Scientist: The target is a plasmid stabilization protein from Xanthomonadaceae: MRVYWPPSAHAKPLEIQAYLKEHVPAMAKAVTVALARRALELGHSPAMGRALPRYAPAEVRELLERPYRLIYRVTPTQVDILTVLHYRQLMPSDLTDLQTLSAFGLV

The starting nanobody, numbered sequentially along its chain, is: QVQLVESGGGLVQAGGSLRLSCAASGSIPRKNLMGWYRQAPGKQRELVATIASDGRAKYADSVKGRFTISRDNAKNTVYLQMNSLKPEDTAVYYCRHFAVVRGDILSYWGQGTQVTVSS

Modelled complex:
Amino acid sequence: MRVYWPPSAHAKPLEIQAYLKEHVPAMAKAVTVALARRALELGHSPAMGRALPRYAPAEVRELLERPYRLIYRVTPTQVDILTVLHYRQLMPSDLTDLQTLSAFGLV
Amino acid sequence: QVQLVESGGGLVQAGGSLRLSCAASGSIPRKNLMGWYRQAPGKQRELVATIASDGRAKYADSVKGRFTISRDNAKNTVYLQMNSLKPEDTAVYYCRHFAVVRGDILSYWGQGTQVTVSS
Repeated sequence: MRVYWPPSAHAKPLEIQAYLKEHVPAMAKAVTVALARRALELGHSPAMGRALPRYAPAEVRELLERPYRLIYRVTPTQVDILTVLHYRQLMPSDLTDLQTLSAFGLV
Repeated sequence: QVQLVESGGGLVQAGGSLRLSCAASGSIPRKNLMGWYRQAPGKQRELVATIASDGRAKYADSVKGRFTISRDNAKNTVYLQMNSLKPEDTAVYYCRHFAVVRGDILSYWGQGTQVTVSS
């Protein structure tokens, strides 16, 4: 199954890497590589992440890569990466807000 | 902590134009979104347009080409220029402010302004 990174979602690992290069440089590349590898796994196993029933009927899931999580939507034809969040960040209350905030890079 | 004051609504004939304003005040985070939603009688509230603090904007399909959202960051004000108005644009228009601060999603609504488009 195709894994799609919209531009706003693709920017999130780059933002994380830039932050880590400045504050914890030893981790910067490893975290970005790990996030990319975890996302590729979703192409083979789209259901491997934990379902987020708040967004039903849309199938939205989270896949852990500590301290981050990939937030993604499973559609009949592909996996869409919505964003990458730190585990402490709160999730938007509904799908419309999730889509709006992620499209503009706020989540 | 963020207050929103809307203005510019009113009655207008089909084909006419209106400009809505929404002034934000209070503790306004640098990275934020502002936008317009509308709710017609008996219908669910819908997103009309959104604009980020960096100026990127998105529109609902029903208003593309007719409505333009803009913002003046110095005044913390967002505008909705509504051209070629149709009776189906009749609704209460609400301003909304989003920000993410320390992992929290902060969201505020204005009280709304009525737009009525007569045929």

All structures and binding effects discussed here are computed predictions, not measurements.

Binder V100 in CDR3 rests against target L106, and binder D104 grazes target L90. Should V100→N with D104→G be considered a gain-of-binding variant?

Colleague: No, it is predicted to lose binding heavily, so the starting design remains our template, the best so far. No reliable bound structure emerges. A polar amide may suit the target's leucine poorly, or glycine may loosen the loop, but the pair does not separate these effects.

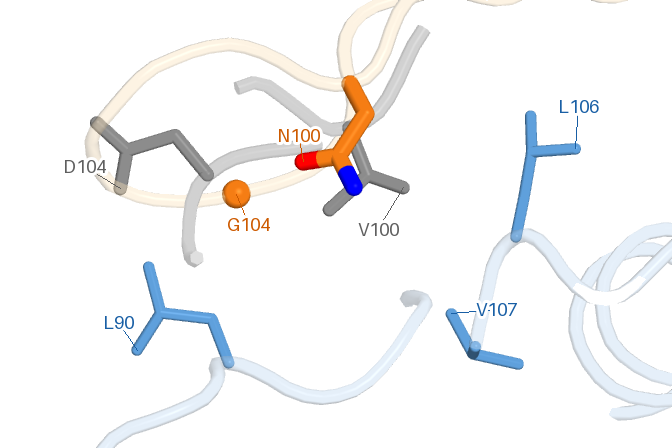
V100→N and D104→G near target L90, L106 and V107, with old side chains gray, new ones orange and target residues blue. Only one of the repeated predictions is pictured each time, with dashes for its possible hydrogen bonds; a bond that most other predictions lack is treated as absent in the text.

Scientist: Binder K31 in CDR1 hydrogen-bonds to the backbone of target G105, while F98 in CDR3 lies against target D97 and L101. What is your best estimate of whether K31→N with F98→Q strengthens, weakens or preserves binding?

Colleague: Strengthens, by this estimate, and both substitutions enter the template. N31 only brushes target L106, and Q98 keeps the packing against L101. Glutamine may be a better neighbour for the charged D97 than an aromatic ring is, though either substitution could account for the gain.

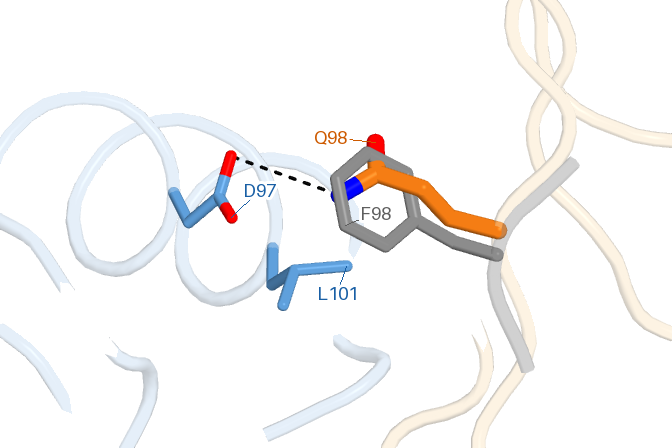
F98→Q beside target D97 and L101.

Scientist: Return to binder V100 and its contact with target L106. Summarise the binding consequence of V100→E alone.

Colleague: Greatly reduced binding is predicted, with no dependable placement on the target. The template keeps valine. Glutamate probably pays a steep price for shedding water beside a leucine, which suggests that this spot needs a nonpolar side chain.

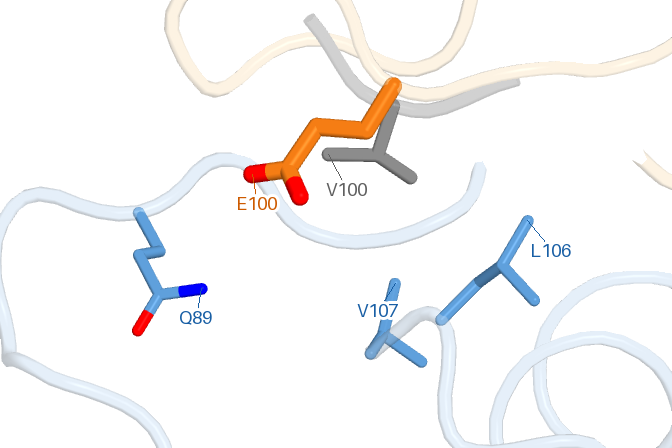
V100→E laid onto the earlier design's pose, with target Q89, L106 and V107.

Scientist: Binder G103 in CDR3 makes only light contact with target L90 in this template. Would G103→A strengthen the binder's grip?

Colleague: Yes, it strengthens predicted binding and is carried forward. The alanine packs against target Q89, and its backbone hydrogen-bonds to both Q89 and the backbone of L90. Alanine is less flexible than glycine, so it may hold the loop in a shape suited to those bonds.

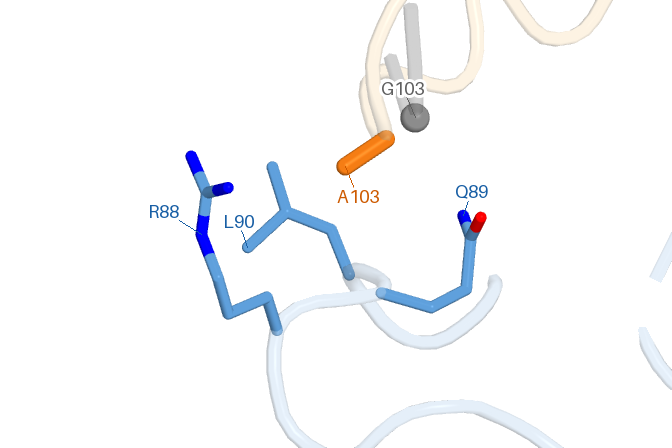
Binder G103→A beside target R88, Q89 and L90.

Scientist: Binder A57 in CDR2 just reaches target F104. Does the A57→P variant retain, exceed or fall short of the template's binding?

Colleague: It falls far short in the prediction and is dropped. There is no trustworthy complex to inspect. Proline removes a backbone hydrogen-bond donor and restricts the chain, so it may distort the stretch that presents binder R56 and K58 to target F104.

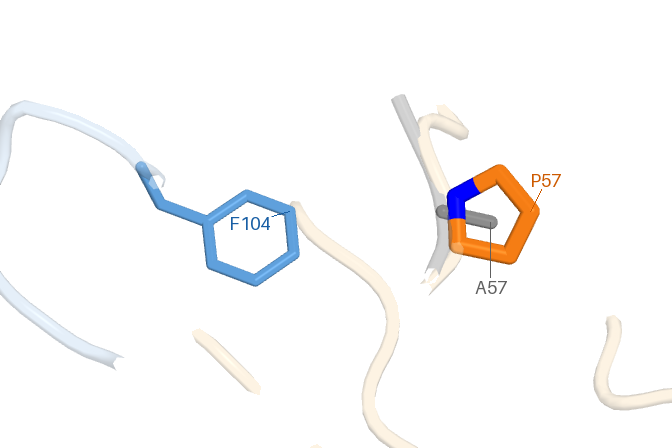
A57→P near target F104.

Scientist: Binder A52 in CDR2 sits against target F104, and binder D104 skims target L90. Should A52→G with D104→N be considered a gain-of-binding variant?

Colleague: Yes, it gains predicted binding and becomes the template. G52 now only grazes target F104, while N104 still skims L90. Elsewhere, binder L33 gains packing against target T100, and binder R56 loses its hydrogen bond to the F104 backbone. Removing a methyl group might let the surfaces settle differently, or removing a negative charge might help. The contacts do not decide between them.

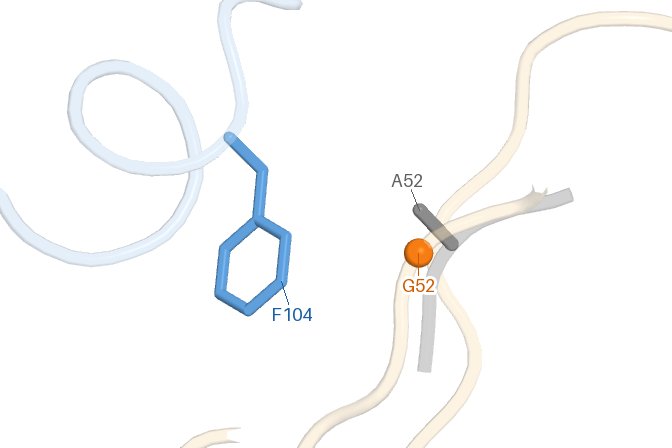
A52→G beside target F104.

Scientist: Binder R56 in CDR2 now hydrogen-bonds to the backbone of target A103 and leans on target F104. Binder I105 in CDR3 nestles against target P92 and L101. Would you estimate that R56→K with I105→L strengthens, weakens or preserves binding?

Colleague: Weakens it greatly, by this estimate, so the template stands. Both new residues keep their predecessors' contacts, but binder L33 loses its packing with target T100, and binder A103 loses its hydrogen bond to target Q89. Even conservative changes in shape may shift the fit some distance away.

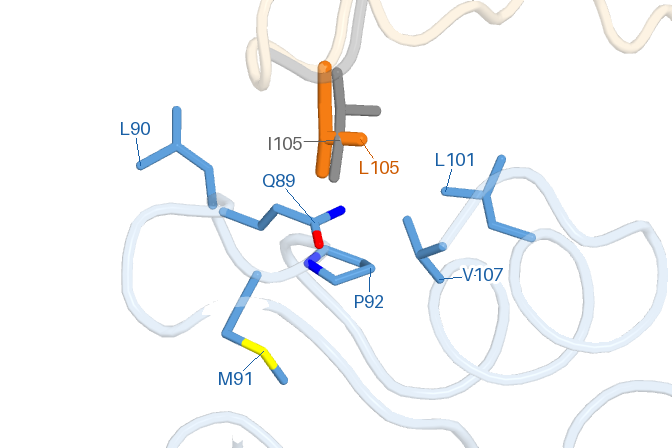
I105→L among target Q89, L90, M91, P92, L101 and V107.

Scientist: Back at binder A57, on the fringe of target F104, what is the binding consequence of A57→S?

Colleague: Essentially unaltered binding is predicted, and alanine stays. Serine touches F104 just as lightly. That tolerance suggests that proline's difficulty lies in backbone geometry, rather than in the loss of an alanine contact.

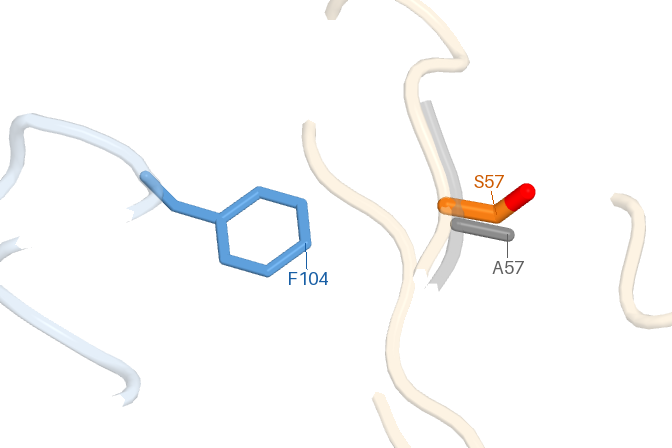
A57→S near target F104.

Scientist: In CDR1, binder N32 brushes target L106, and L33 lies against target T100 and F104. Would N32→F with L33→N strengthen the grip?

Colleague: No, the predicted grip is far weaker, and neither is kept. The variant has no convincing bound arrangement. Asparagine may deprive target F104 of a hydrophobic partner, while the added phenylalanine could crowd the edge of the interface.

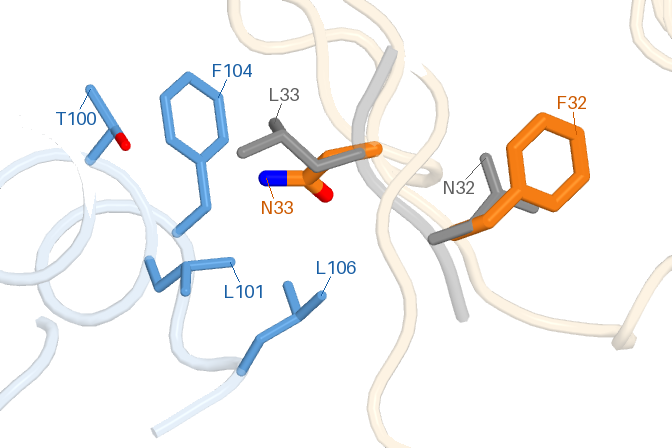
L33→N and N32→F laid onto the earlier design's pose, with target T100, L101, F104 and L106.

Scientist: Binder A103 packs against target Q89 and uses its backbone to hydrogen-bond with Q89 and L90. Determine whether A103→P retains, exceeds or falls short of the template's binding.

Colleague: It exceeds it in the prediction, so proline joins the template. Both hydrogen bonds persist, although the packing against Q89 goes and binder R102 comes close to target K12, a potentially repulsive pairing of positive charges. The contacts alone do not explain the gain. The progression from glycine to alanine to proline suggests that this part of the loop benefits from stiffening.

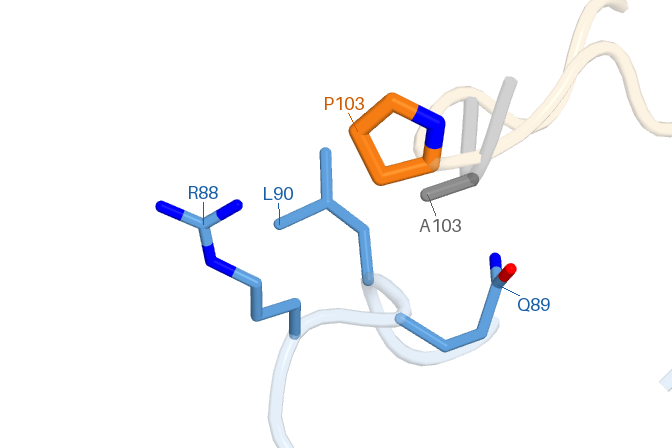
Binder A103→P beside target R88, Q89 and L90.

Scientist: Binder L33 contacts target T100 and F104, and R96 in CDR3 forms a salt bridge with target D97. Should L33→Y with R96→H be considered a gain-of-binding variant?

Colleague: No, a large loss of binding is predicted, and the template is unchanged. The binder cannot be placed with confidence. Histidine is shorter than arginine and mostly neutral, so it is unlikely to preserve the salt bridge, and tyrosine may be too bulky for the leucine's space.

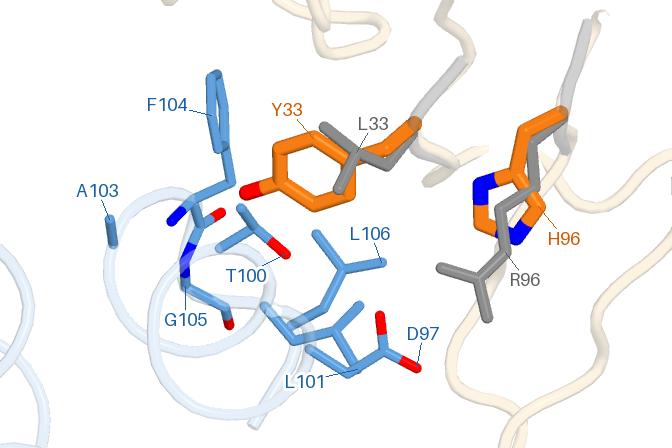
L33→Y and R96→H laid onto the earlier design's pose, with target D97, T100, L101 and F104 among the residues shown.

Scientist: Binder G52 lightly touches target F104, while binder I105 now rests on target M91 and P92. What is your best estimate for G52→S with I105→S: stronger, weaker or preserved binding?

Colleague: Much weaker, by this estimate, so both are set aside. No well-defined complex results. A small, polar serine would plausibly leave the methionine and proline poorly covered, though adding a side chain at binder position 52 may also contribute.

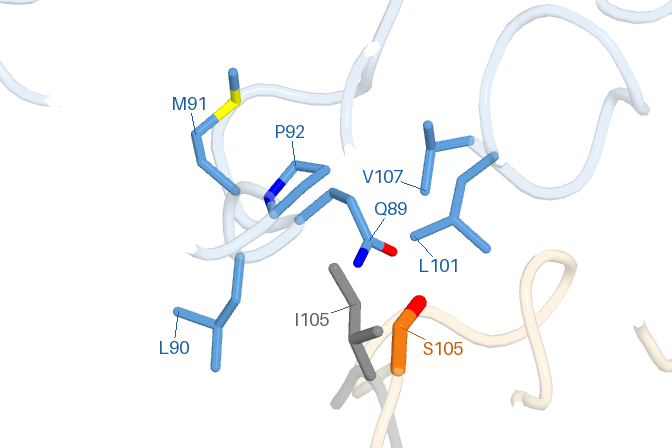
I105→S laid onto the earlier design's pose, with target Q89, L90, M91, P92, L101 and V107.

Scientist: Take binder R96 alone, the salt-bridge partner of target D97. Summarise the binding consequence of R96→L.

Colleague: Sharply reduced binding is expected, with no credible docked structure, and arginine stays. Leucine can neither balance the aspartate's charge nor hydrogen-bond to it through its side chain. Since nothing else changes, this supports the inference that the salt bridge is an anchor.

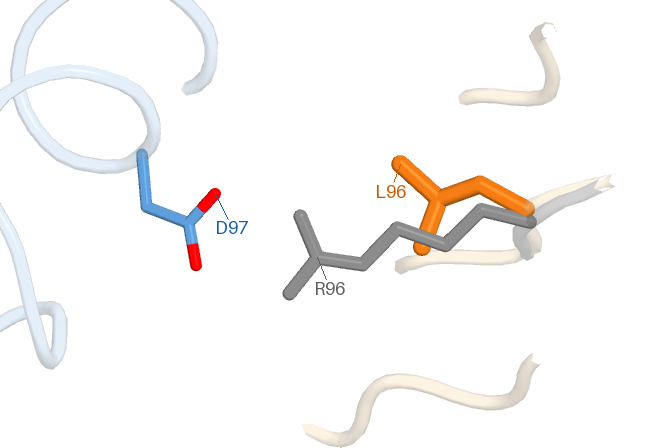
R96→L laid onto the earlier design's pose, with target D97.

Scientist: Binder R56 still bonds to the backbone of target A103 and lies along target F104. Would R56→K by itself strengthen the grip?

Colleague: No, predicted binding stays roughly where it was, and the template keeps arginine. Lysine makes both contacts, although binder L33 loses its packing against target T100. Either long, positive side chain seems to serve. This points to I105→L as the likelier cause of the earlier pair's loss, with the caution that the template has changed since then.

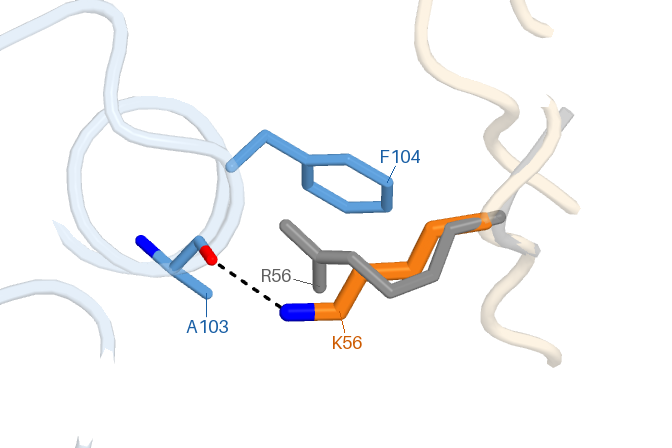
R56→K beside target A103 and F104.

Scientist: Binder N32 grazes target L106, and binder I105 covers target M91 and P92. Does N32→Y with I105→S retain, exceed or fall short of the template's binding?

Colleague: It is predicted to fall far short and is not adopted. Its position on the target is uncertain. Both variants containing I105→S fare badly, consistent with a need for hydrophobic bulk there. However, so do both with an aromatic residue at binder position 32, and neither change appears alone.

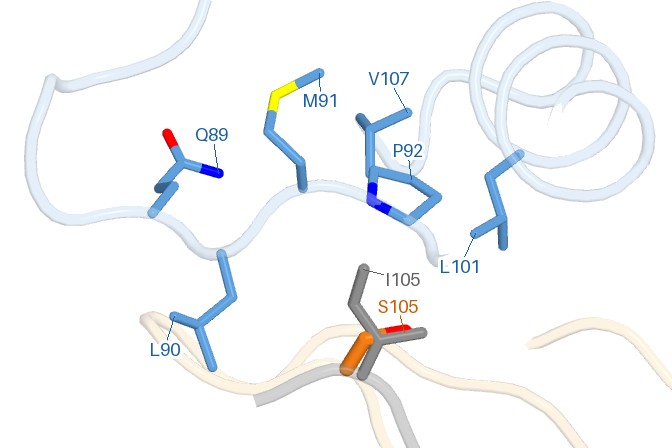
I105→S among target Q89, L90, M91, P92, L101 and V107.

Scientist: Binder G52 sits just within reach of target F104, and binder R56 contacts both that residue and the backbone of target A103. Should G52→W with R56→W be considered a gain-of-binding variant?

Colleague: No, computed binding drops steeply, and the template stays as it is. No reliable binding mode appears. Two tryptophans probably overfill the space around target F104, however attractive aromatic partners might seem, and losing the arginine's charge and flexibility could also matter.

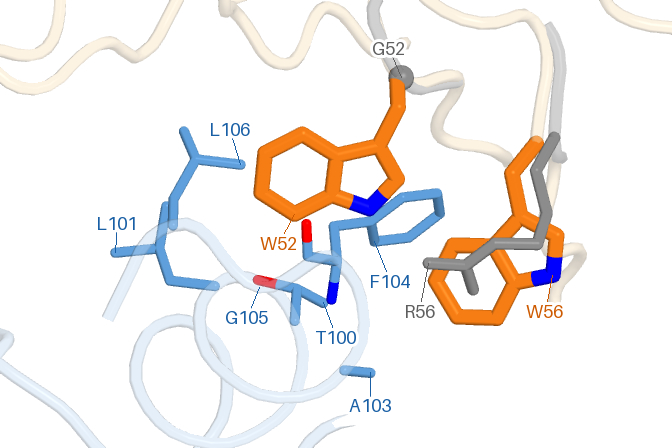
R56→W and G52→W laid onto the earlier design's pose, with target T100, L101, A103, F104, G105 and L106.

Scientist: Which design is best overall?

Colleague: The one carrying K31→N, A52→G, F98→Q, G103→P and D104→N. It is predicted to bind far better than the starting nanobody, and its interface is modelled with confidence. Its sequence is: QVQLVESGGGLVQAGGSLRLSCAASGSIPRNNLMGWYRQAPGKQRELVATIGSDGRAKYADSVKGRFTISRDNAKNTVYLQMNSLKPEDTAVYYCRHQAVVRPNILSYWGQGTQVTVSS

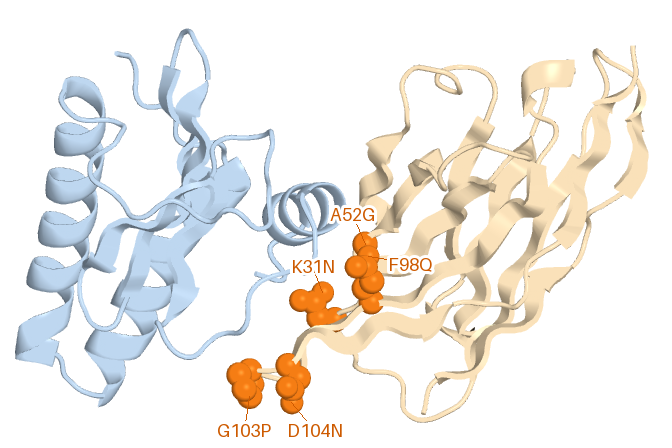
The whole final complex, with the target pale blue, the binder pale orange and side chains that differ from the start as orange spheres.

Scientist: What does this target want from a binder?

Colleague: The predictions favor a charged anchor amid closely fitted nonpolar contacts. In CDR3, that means arginine at 96 for target D97, valine at 100 for target L106, and isoleucine at 105 for target M91 and P92. Binder Q98 supplies packing against target L101, while proline at binder position 103 appears to steady the backbone that bonds to target Q89 and L90.

Around target F104, they favor binder L33, T50 and K58, with arginine or lysine at 56. Glycine at 52 also fits, though its benefit is not separated from that of D104→N.

They argue against removing the salt bridge, putting a negative charge at binder position 100, or placing proline at 57. Less certainly, because the evidence comes from paired substitutions, they also discourage shrinking or reshaping binder I105, replacing binder L33, and crowding target F104 and L106 with large aromatic side chains.